Substitutions in a minibinder against ribosomal RNA small subunit methyltransferase H

Our target is ribosomal RNA small subunit methyltransferase H: MTAQQDFHFPVLLRQTVEYLLTNPDGIYVDGTVGGGGHAYQVLSGLGERGRLIAIDQDPEAIQAAKRRLSLFGEKVSFHLSGFQNLPAILQQQGIEAVDGILLDLGVSSHQLDSPRRGFSYRFRGPLDMRMNPQAQKTAWQVVNTYPEEELVAVFRRYGEEKMAAKIAHRICQQRGKEKIEDTFQLRRIIESVTYTSKPQKILSRIFQAIRIEVNGELEILRPSVEQCINLLKAGGRLCIISYHSLEDRTIKSLFIQYSKGCICPPRLPTCVCGGKKILKLIAKRPILPSEEEKKANRRARSAKLRVAEKTADSK

We start from this 69-residue minibinder: NKEKEKLIKELKKLIEEIFKIEDKIDKLLEKYEKEGEEGKEIVEELVKAIVKLEEVEDKKREVINKLMQ

Predicted complex (target, then binder):
């Protein structure tokens, strides 16, 4: 849960919209619309011909966004999909390129508040954690079937958790006796190892790590960002908000790589990527929330905004 | 089970290699952010490390798939 009501507070709202909205009559994409917080502000800044394409893979998010954005009428269209499918969505709309794309990564407040989805240690629910309920991999499979070594790697890489090895070992001990079926069973296992009266940080890191693995969040990120870069008009901007170090690493690395112009491996004798369209980094360093925003919104604490602009470089 | 033990040993090696490559990438990115070290060499090293990381990740996924069968 956020520090406020269960309505989402858009992270880095003002900064994101200011960087994103370069042409009020342009076409914009919110690839992770959630409850519509950023989208509301974008739509409010659009001119008469401006449009927003709103995407989310979570049906509950789409419904919330439809309610919040209803006053904008046909200026916004809604698409129940993952942002990795943006090329197909734009093709269906007859759109070849857009003026800006926003990706706000991570879990929404709706997902955290849905006990039956299993995203939060705060509610008893199944070990699920799927953002798309039709997907095959669940948290149950990760927790009960992964080799101990891979569980350690998942917790260290995606959760940055110092106690990863101890937690993974205890999970494997318990699942050898009886499968771990719900979020509270998993929570109790983690608490039994951590020896702290305030285990919330460790629990958050482990649940986040499992969610990232369940949803392939890092596997789809690189190709999706590359697709977004290709779909920008010259002068269009890609704004990405990330919430953990591996997301940020992926985004930073891609932005740096594409600011070079060619994405081919350095050892190739000729360029095979056709990379004539490249990025200009609008900010070399990530844009961070103020201390006031971090105090008011727990989702903002690890947030980083990166912004890049599509150039018209012919090379 | 002996095949399983070999796969687990291979998995451990691949995970260790992943962490080493990720540490190298983090250090290169820190250099890049500190202005004055934006040279072509830093970007070239970064791209090489990313390509290697993807190769090792693919191998790790293959090993995990075999272990899960």
């Amino acid at each position: 849960m956020t520090a406020q009501q269960d309505f989402h507070f858009p992270v880095l709202l003002r900064q994101t919209v200011e960087y994103l909205l370069t042409n009020p009559d342009g076409i914009y994409v919110d690839g992770t619309v959630g409850g519509g917080g950023h989208a509301y502000q974008v739509l409010s800044g659009l001119g008469e011909r401006g449009r927003l394409i709103a995407i989310d893979q979570d049906p509950e998010a789409i419904q919330a966004a439809k309610r919040r954005l209803s006053l904008f009428g046909e200026k916004v269209s809604f698409h129940l999909s993952g942002f990795q499918n943006l090329p197909a969505i734009l093709q269906q709309q007859g759109i070849e390129a857009v003026d800006g794309i926003l990706l706000d990564l991570g879990v929404s407040s709706h997902q955290l508040d849905s006990p039956r989805r299993g995203f939060s240690y705060r509610f008893r629910g199944p070990l699920d954690m799927r953002m798309n309920p039709q997907a095959q991999k669940t948290a149950w499979q990760v927790v009960n079937t992964y080799p101990e070594e891979e569980l350690v790697a998942v917790f260290r890489r995606y959760g940055e958790e110092k106690m990863a090895a101890k937690i993974a070992h205890r999970i494997c001990q318990q699942r050898g006796k009886e499968k771990i079926e719900d979020t509270f069973q998993l929570r109790r296992i983690i608490e039994s190892v951590t020896y702290t009266s305030k285990p919330q940080k460790i629990l958050s890191r482990i649940f986040q790590a499992i969610r990232i693995e369940v949803n392939g969040e890092l596997e789809i990120l690189r190709p999706s960002v590359e697709q977004c870069i290709n779909l920008l008009k010259a002068g269009g901007r890609l704004c990405i908000i990330s919430y953990h170090s591996l997301e940020d690493r992926t985004i930073k690395s891609l932005f740096i790589q594409y600011s070079k112009g060619c994405i081919c491996p350095p050892r190739l004798p000729t360029c095979v990527c056709g990379g004539k369209k490249i990025l200009k980094l609008i900010a070399k360093r990530p844009i961070l929330p103020s201390e006031e925003e971090k105090k008011a919104n727990r989702r903002a604490r690890s947030a980083k905004l990166r912004v890049a602009e599509k150039t018209a470089d012919s090379k | 089970n002996k095949e399983k033990e070999k796969l687990i040993k291979e998995l451990k090696k691949l995970i260790e290699e992943i962490f080493k490559i990720e540490d190298k990438i983090d250090k290169l990115l820190e250099k890049y952010e500190k202005e004055g070290e934006e040279g072509k060499e830093i970007v070239e090293e970064l791209v090489k490390a990313i390509v290697k990381l993807e190769e090792v990740e693919d191998k790790k996924r293959e090993v995990i798939n075999k272990l899960m069968q």

All the structures and binding changes here are computed predictions, not laboratory measurements.

We begin with F19W in the binder's first helix and L46V in its second. Predicted affinity decreases sharply. F19 lies against the target's R156 and R157, while L46 only grazes its S253 and I256. The variant cannot be placed reliably on the target. Tryptophan may be too bulky, but we cannot separate the two substitutions.

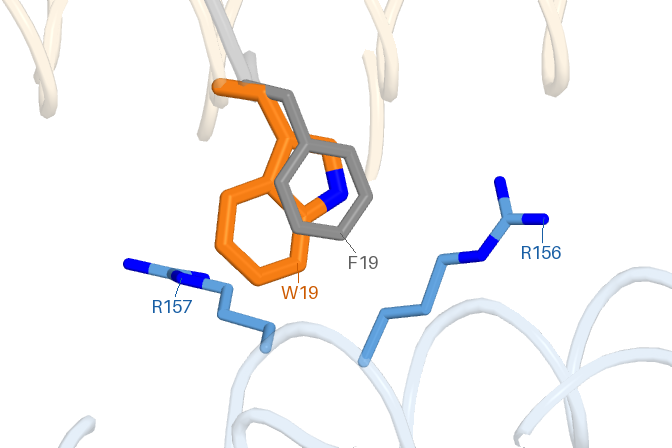
F19W beside target R156 and R157, with the old side chain gray, the new one orange and target residues blue. Dashes in these pictures mark polar contacts in a single prediction; a bond that most other predictions lack is treated as absent in the text.

Back on the starting design, we try E22D in the first helix, and get a far poorer predicted binder. E22 forms salt bridges with the target's R157 and R249. Aspartate keeps the charge but is one carbon shorter, and in this background no dependable complex emerges to show what goes wrong.

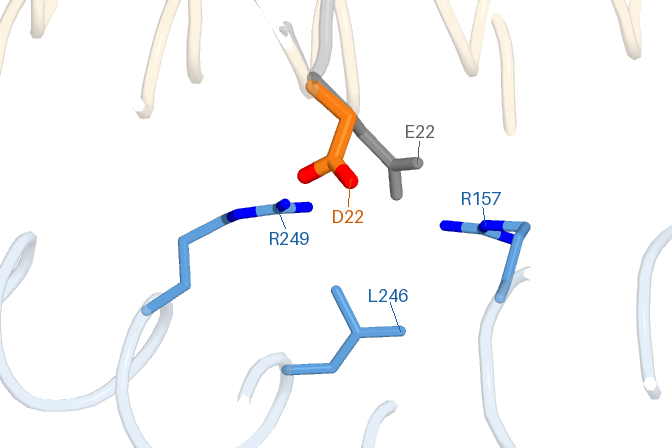
E22D, laid onto the earlier design's pose, with target R157, L246 and R249.

Next, I15F with E38I is predicted to weaken binding greatly. I15 nestles against the target's E149 and A153, whereas E38 has no consistent partner. Crowding by the ring at 15 is plausible, though the variant's placement is too uncertain to confirm it.

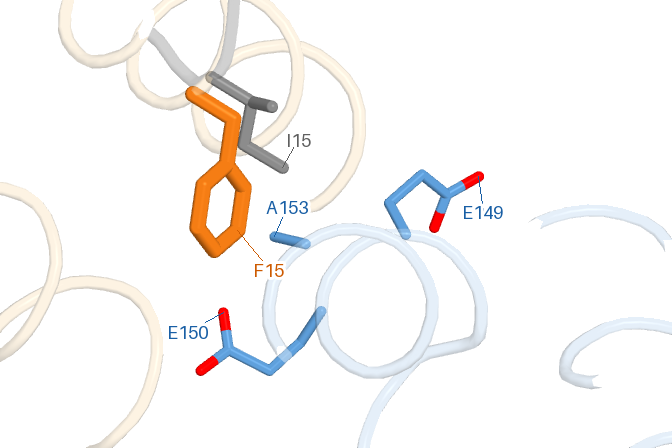
I15F with target E149, E150 and A153.

Now we change one isoleucine in each helix, I18L and I64E. Predicted affinity decreases steeply, and the binding mode becomes unclear. Originally I18 meets target R157, and I64 meets target E150. A glutamate at 64 might repel E150, although the reshaped side chain at 18 could also matter.

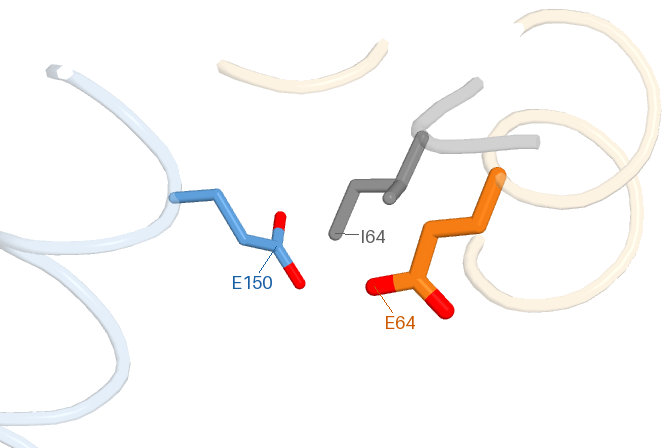
I64E next to target E150.

In the second helix, I50E with E54Q gives a better predicted binder. Both positions originally engage the target's R222, I50 by packing and E54 through a salt bridge. Now E50 hydrogen-bonds to target S253, Q54 makes no lasting contact, and binder L29 gains a contact with target R249. A polar residue may suit this polar patch, but neither substitution is tested alone. We carry both forward.

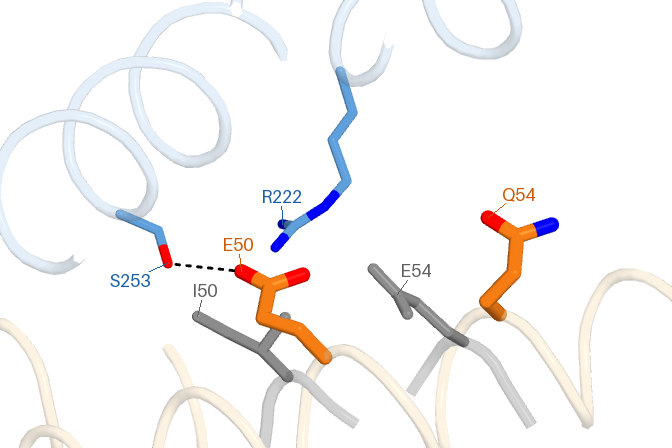
I50E and E54Q with target R222 and S253.

On this new background we repeat E22D, and predicted affinity increases. D22 keeps the salt bridges to target R157 and R249 and adds a backbone hydrogen bond with R249. Binder V43 and I64 also pick up contacts with target I256 and P147, respectively. So the same substitution hurts in one design and helps in another, perhaps because the changes at 50 and 54 seat the binder differently. This becomes the best design so far.

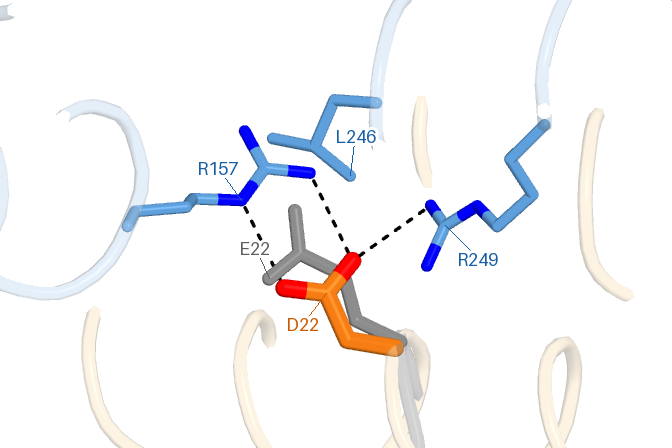
E22D among target R157, L246 and R249.

From there, L29R with E44M is a much poorer predicted binder. L29 rests against the target's R249 and K252, and E44 against its I263. We have no trustworthy structure of the variant, but an arginine beside two positive side chains suggests repulsion.

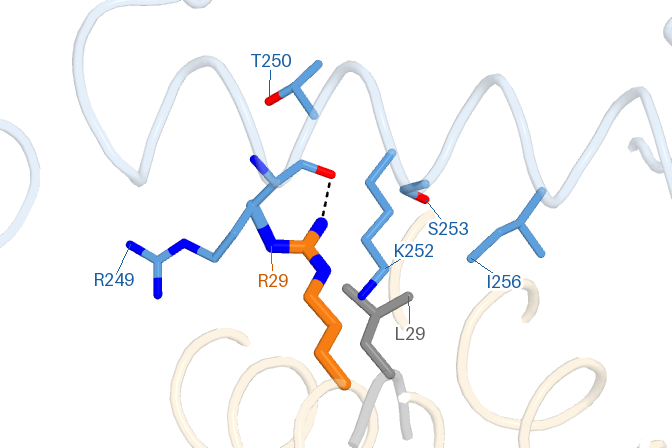
L29R with target R249, K252, S253 and I256.

D26S, in the first helix, leaves predicted affinity about the same. The salt bridge to target R249 dwindles to a glancing contact, and backbone hydrogen bonds from binder D22 and E37 to the target disappear. That bridge seems dispensable, possibly because D22 still pairs with R249. We keep D26.

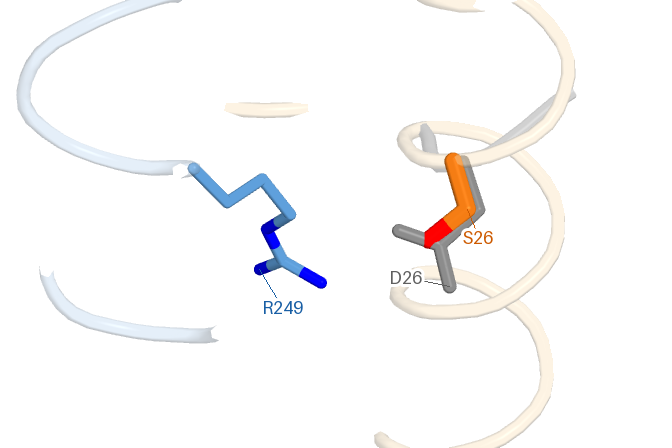
D26S beside target R249.

Turning to the second helix, E37V with V43I makes little difference to predicted binding. Position 37 gives up a backbone hydrogen bond with target K260 and a salt bridge with target K284. I43 retains valine's contacts with the target's I256 and K260 and also reaches Q257. Gains and losses may cancel, and neither substitution is kept.

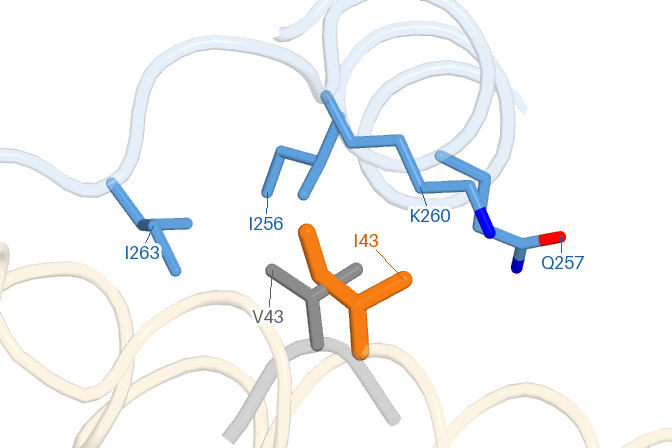
V43I with target I256, Q257, K260 and I263.

L11W, early in the first helix, is predicted to weaken binding. Leucine touches the target's P147; tryptophan also reaches E149 and E150, hydrogen-bonding to the latter. But binder I15 loses its packing with E149, and binder K60 its packing with E150. The large ring seems to win contacts at its neighbors' expense.

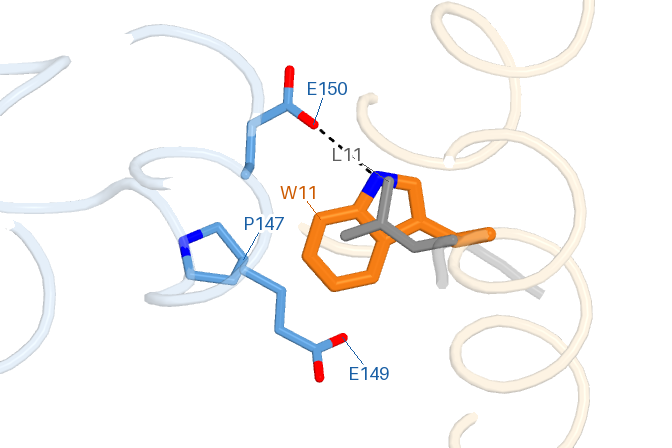
L11W with target P147, E149 and E150.

With V43K, predicted affinity decreases dramatically. Valine sits against the target's I256 and K260, and the lysine variant finds no convincing placement. A positive charge probably fits badly between a hydrophobic side chain and another lysine, where isoleucine is tolerated.

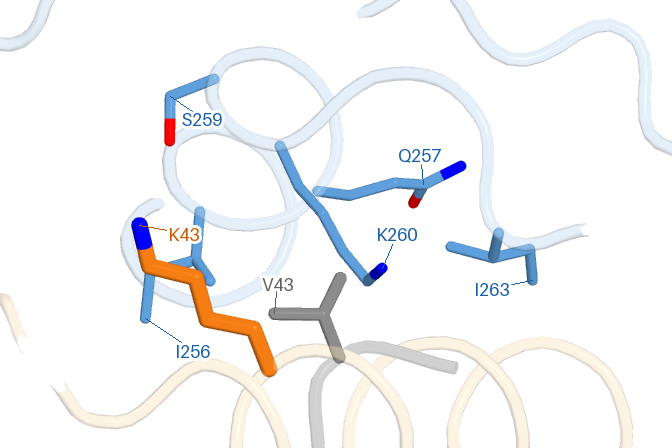
V43K with target I256, Q257, K260 and I263.

We revisit position 50 with E50T, and predicted binding holds steady. In the best design so far, E50 makes a salt bridge with target R222 and a hydrogen bond with target S253. Threonine instead hydrogen-bonds to R222, suggesting that a polar group suffices without the charge. E50 stays.

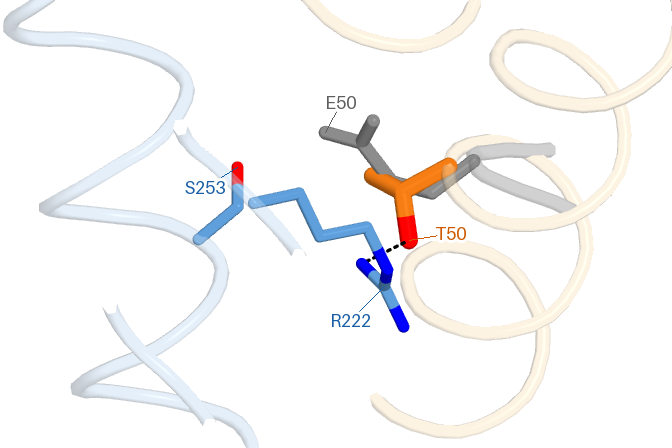
E50T with target R222 and S253.

At the end of the second helix, M68I is predicted to strengthen binding. Both side chains lie against the target's T145 and Y146, and elsewhere binder V43 loses touch with target I256, so the contacts do not explain the gain. Perhaps the stiffer isoleucine has less freedom to lose on binding. We carry it forward.

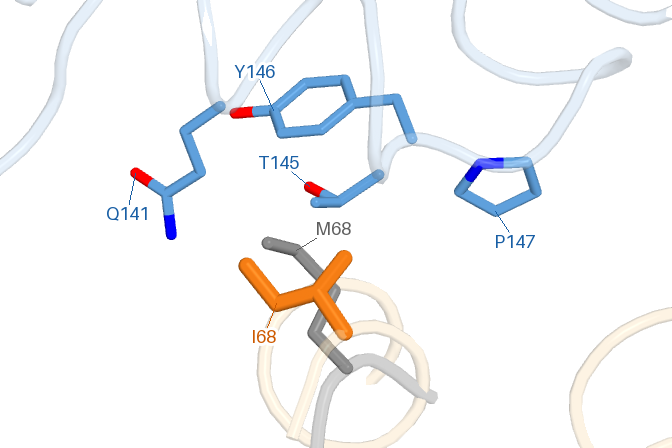
M68I with target Q141, T145, Y146 and P147.

Combining L11F and I15T produces a poorer predicted binder. Position 11 shifts from target P147 to E150, while threonine only brushes the target's E150 and A153, replacing isoleucine's firmer contact with E149 and A153. Binder K60 and I64 lose packing too, though Q54 gains a hydrogen bond to target R222. As with tryptophan, a ring at 11 may unsettle this patch, but threonine could share the blame.

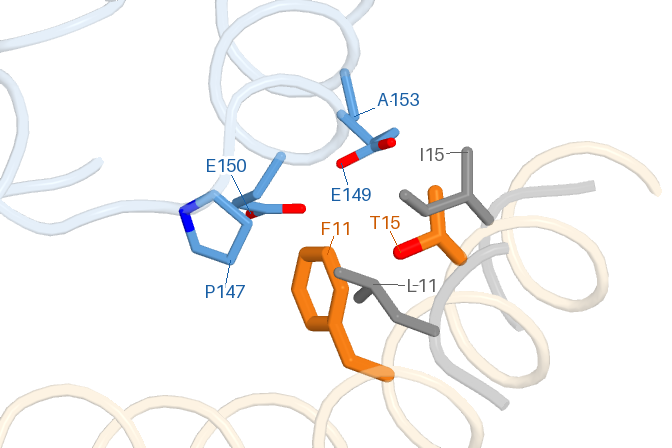
L11F and I15T with target P147, E149 and E150.

For L53W with K60E, both in the second helix, predicted affinity decreases substantially. Either residue at 53 only skims the target's R157 and R249. At 60, a salt bridge with target E150 turns into a meeting of like charges. E60 pairs with R157 instead, and binder D22 loses its own bridge to that arginine. The charge reversal is the likelier cause, though it is not isolated.

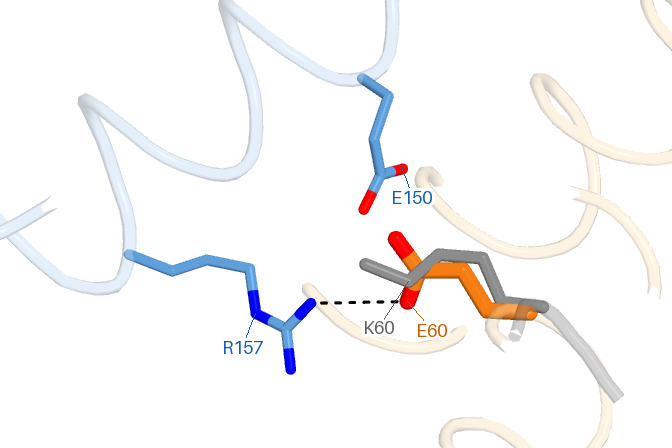
K60E with target E150 and R157.

L46M, in the same helix, gives a comparable predicted binder. Methionine keeps leucine's contact with target S253 and extends to I256, while binder Y32 gains a hydrogen bond to target K260. These additions bring no clear benefit, so L46 stays.

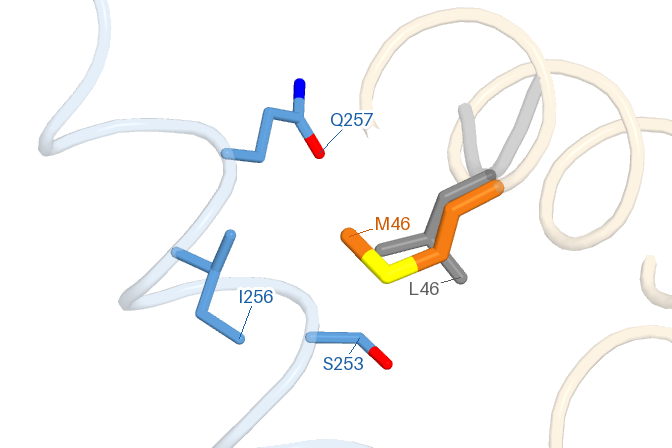
L46M with target S253, I256 and Q257.

That leaves the design carrying E22D, I50E, E54Q and M68I as the best overall, a far better predicted binder than the start: NKEKEKLIKELKKLIEEIFKIDDKIDKLLEKYEKEGEEGKEIVEELVKAEVKLQEVEDKKREVINKLIQ

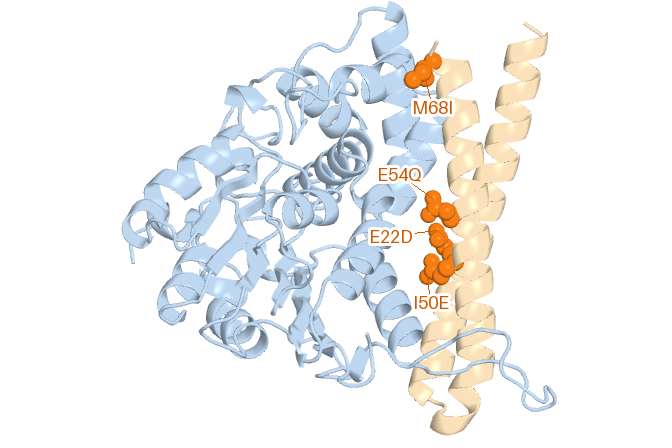
The final complex, with the target pale blue, the binder pale orange and the side chains changed by E22D, I50E, E54Q and M68I as orange spheres.

So what does this target want? The predictions favor acidic binder residues facing its basic ones: D22 between R157 and R249, E57 by R157, and E33 by K252. Aspartate at 22 is favored only once E50 and Q54 are present. Position 50 accepts either glutamate or threonine as a hydrogen-bonding partner, and the charge at 26 appears optional. Opposite the target's acidic E149, E150 and E219, the modelled interface has the binder's basic K12, K60 and R61.

Around those charges, the predictions favor aliphatic side chains at binder positions 11, 15, 64 and 68, against the target's stretch from T145 to A153, with F19 alongside. The binder's L29 and a valine or isoleucine at 43 supply hydrophobic contact farther along. Bearing in mind that several lessons come from paired substitutions, the things to avoid are larger aromatic side chains at 11, 15 and 19, positive charges at 29 and 43, and negative charges at 60 and 64, beside the target's E150.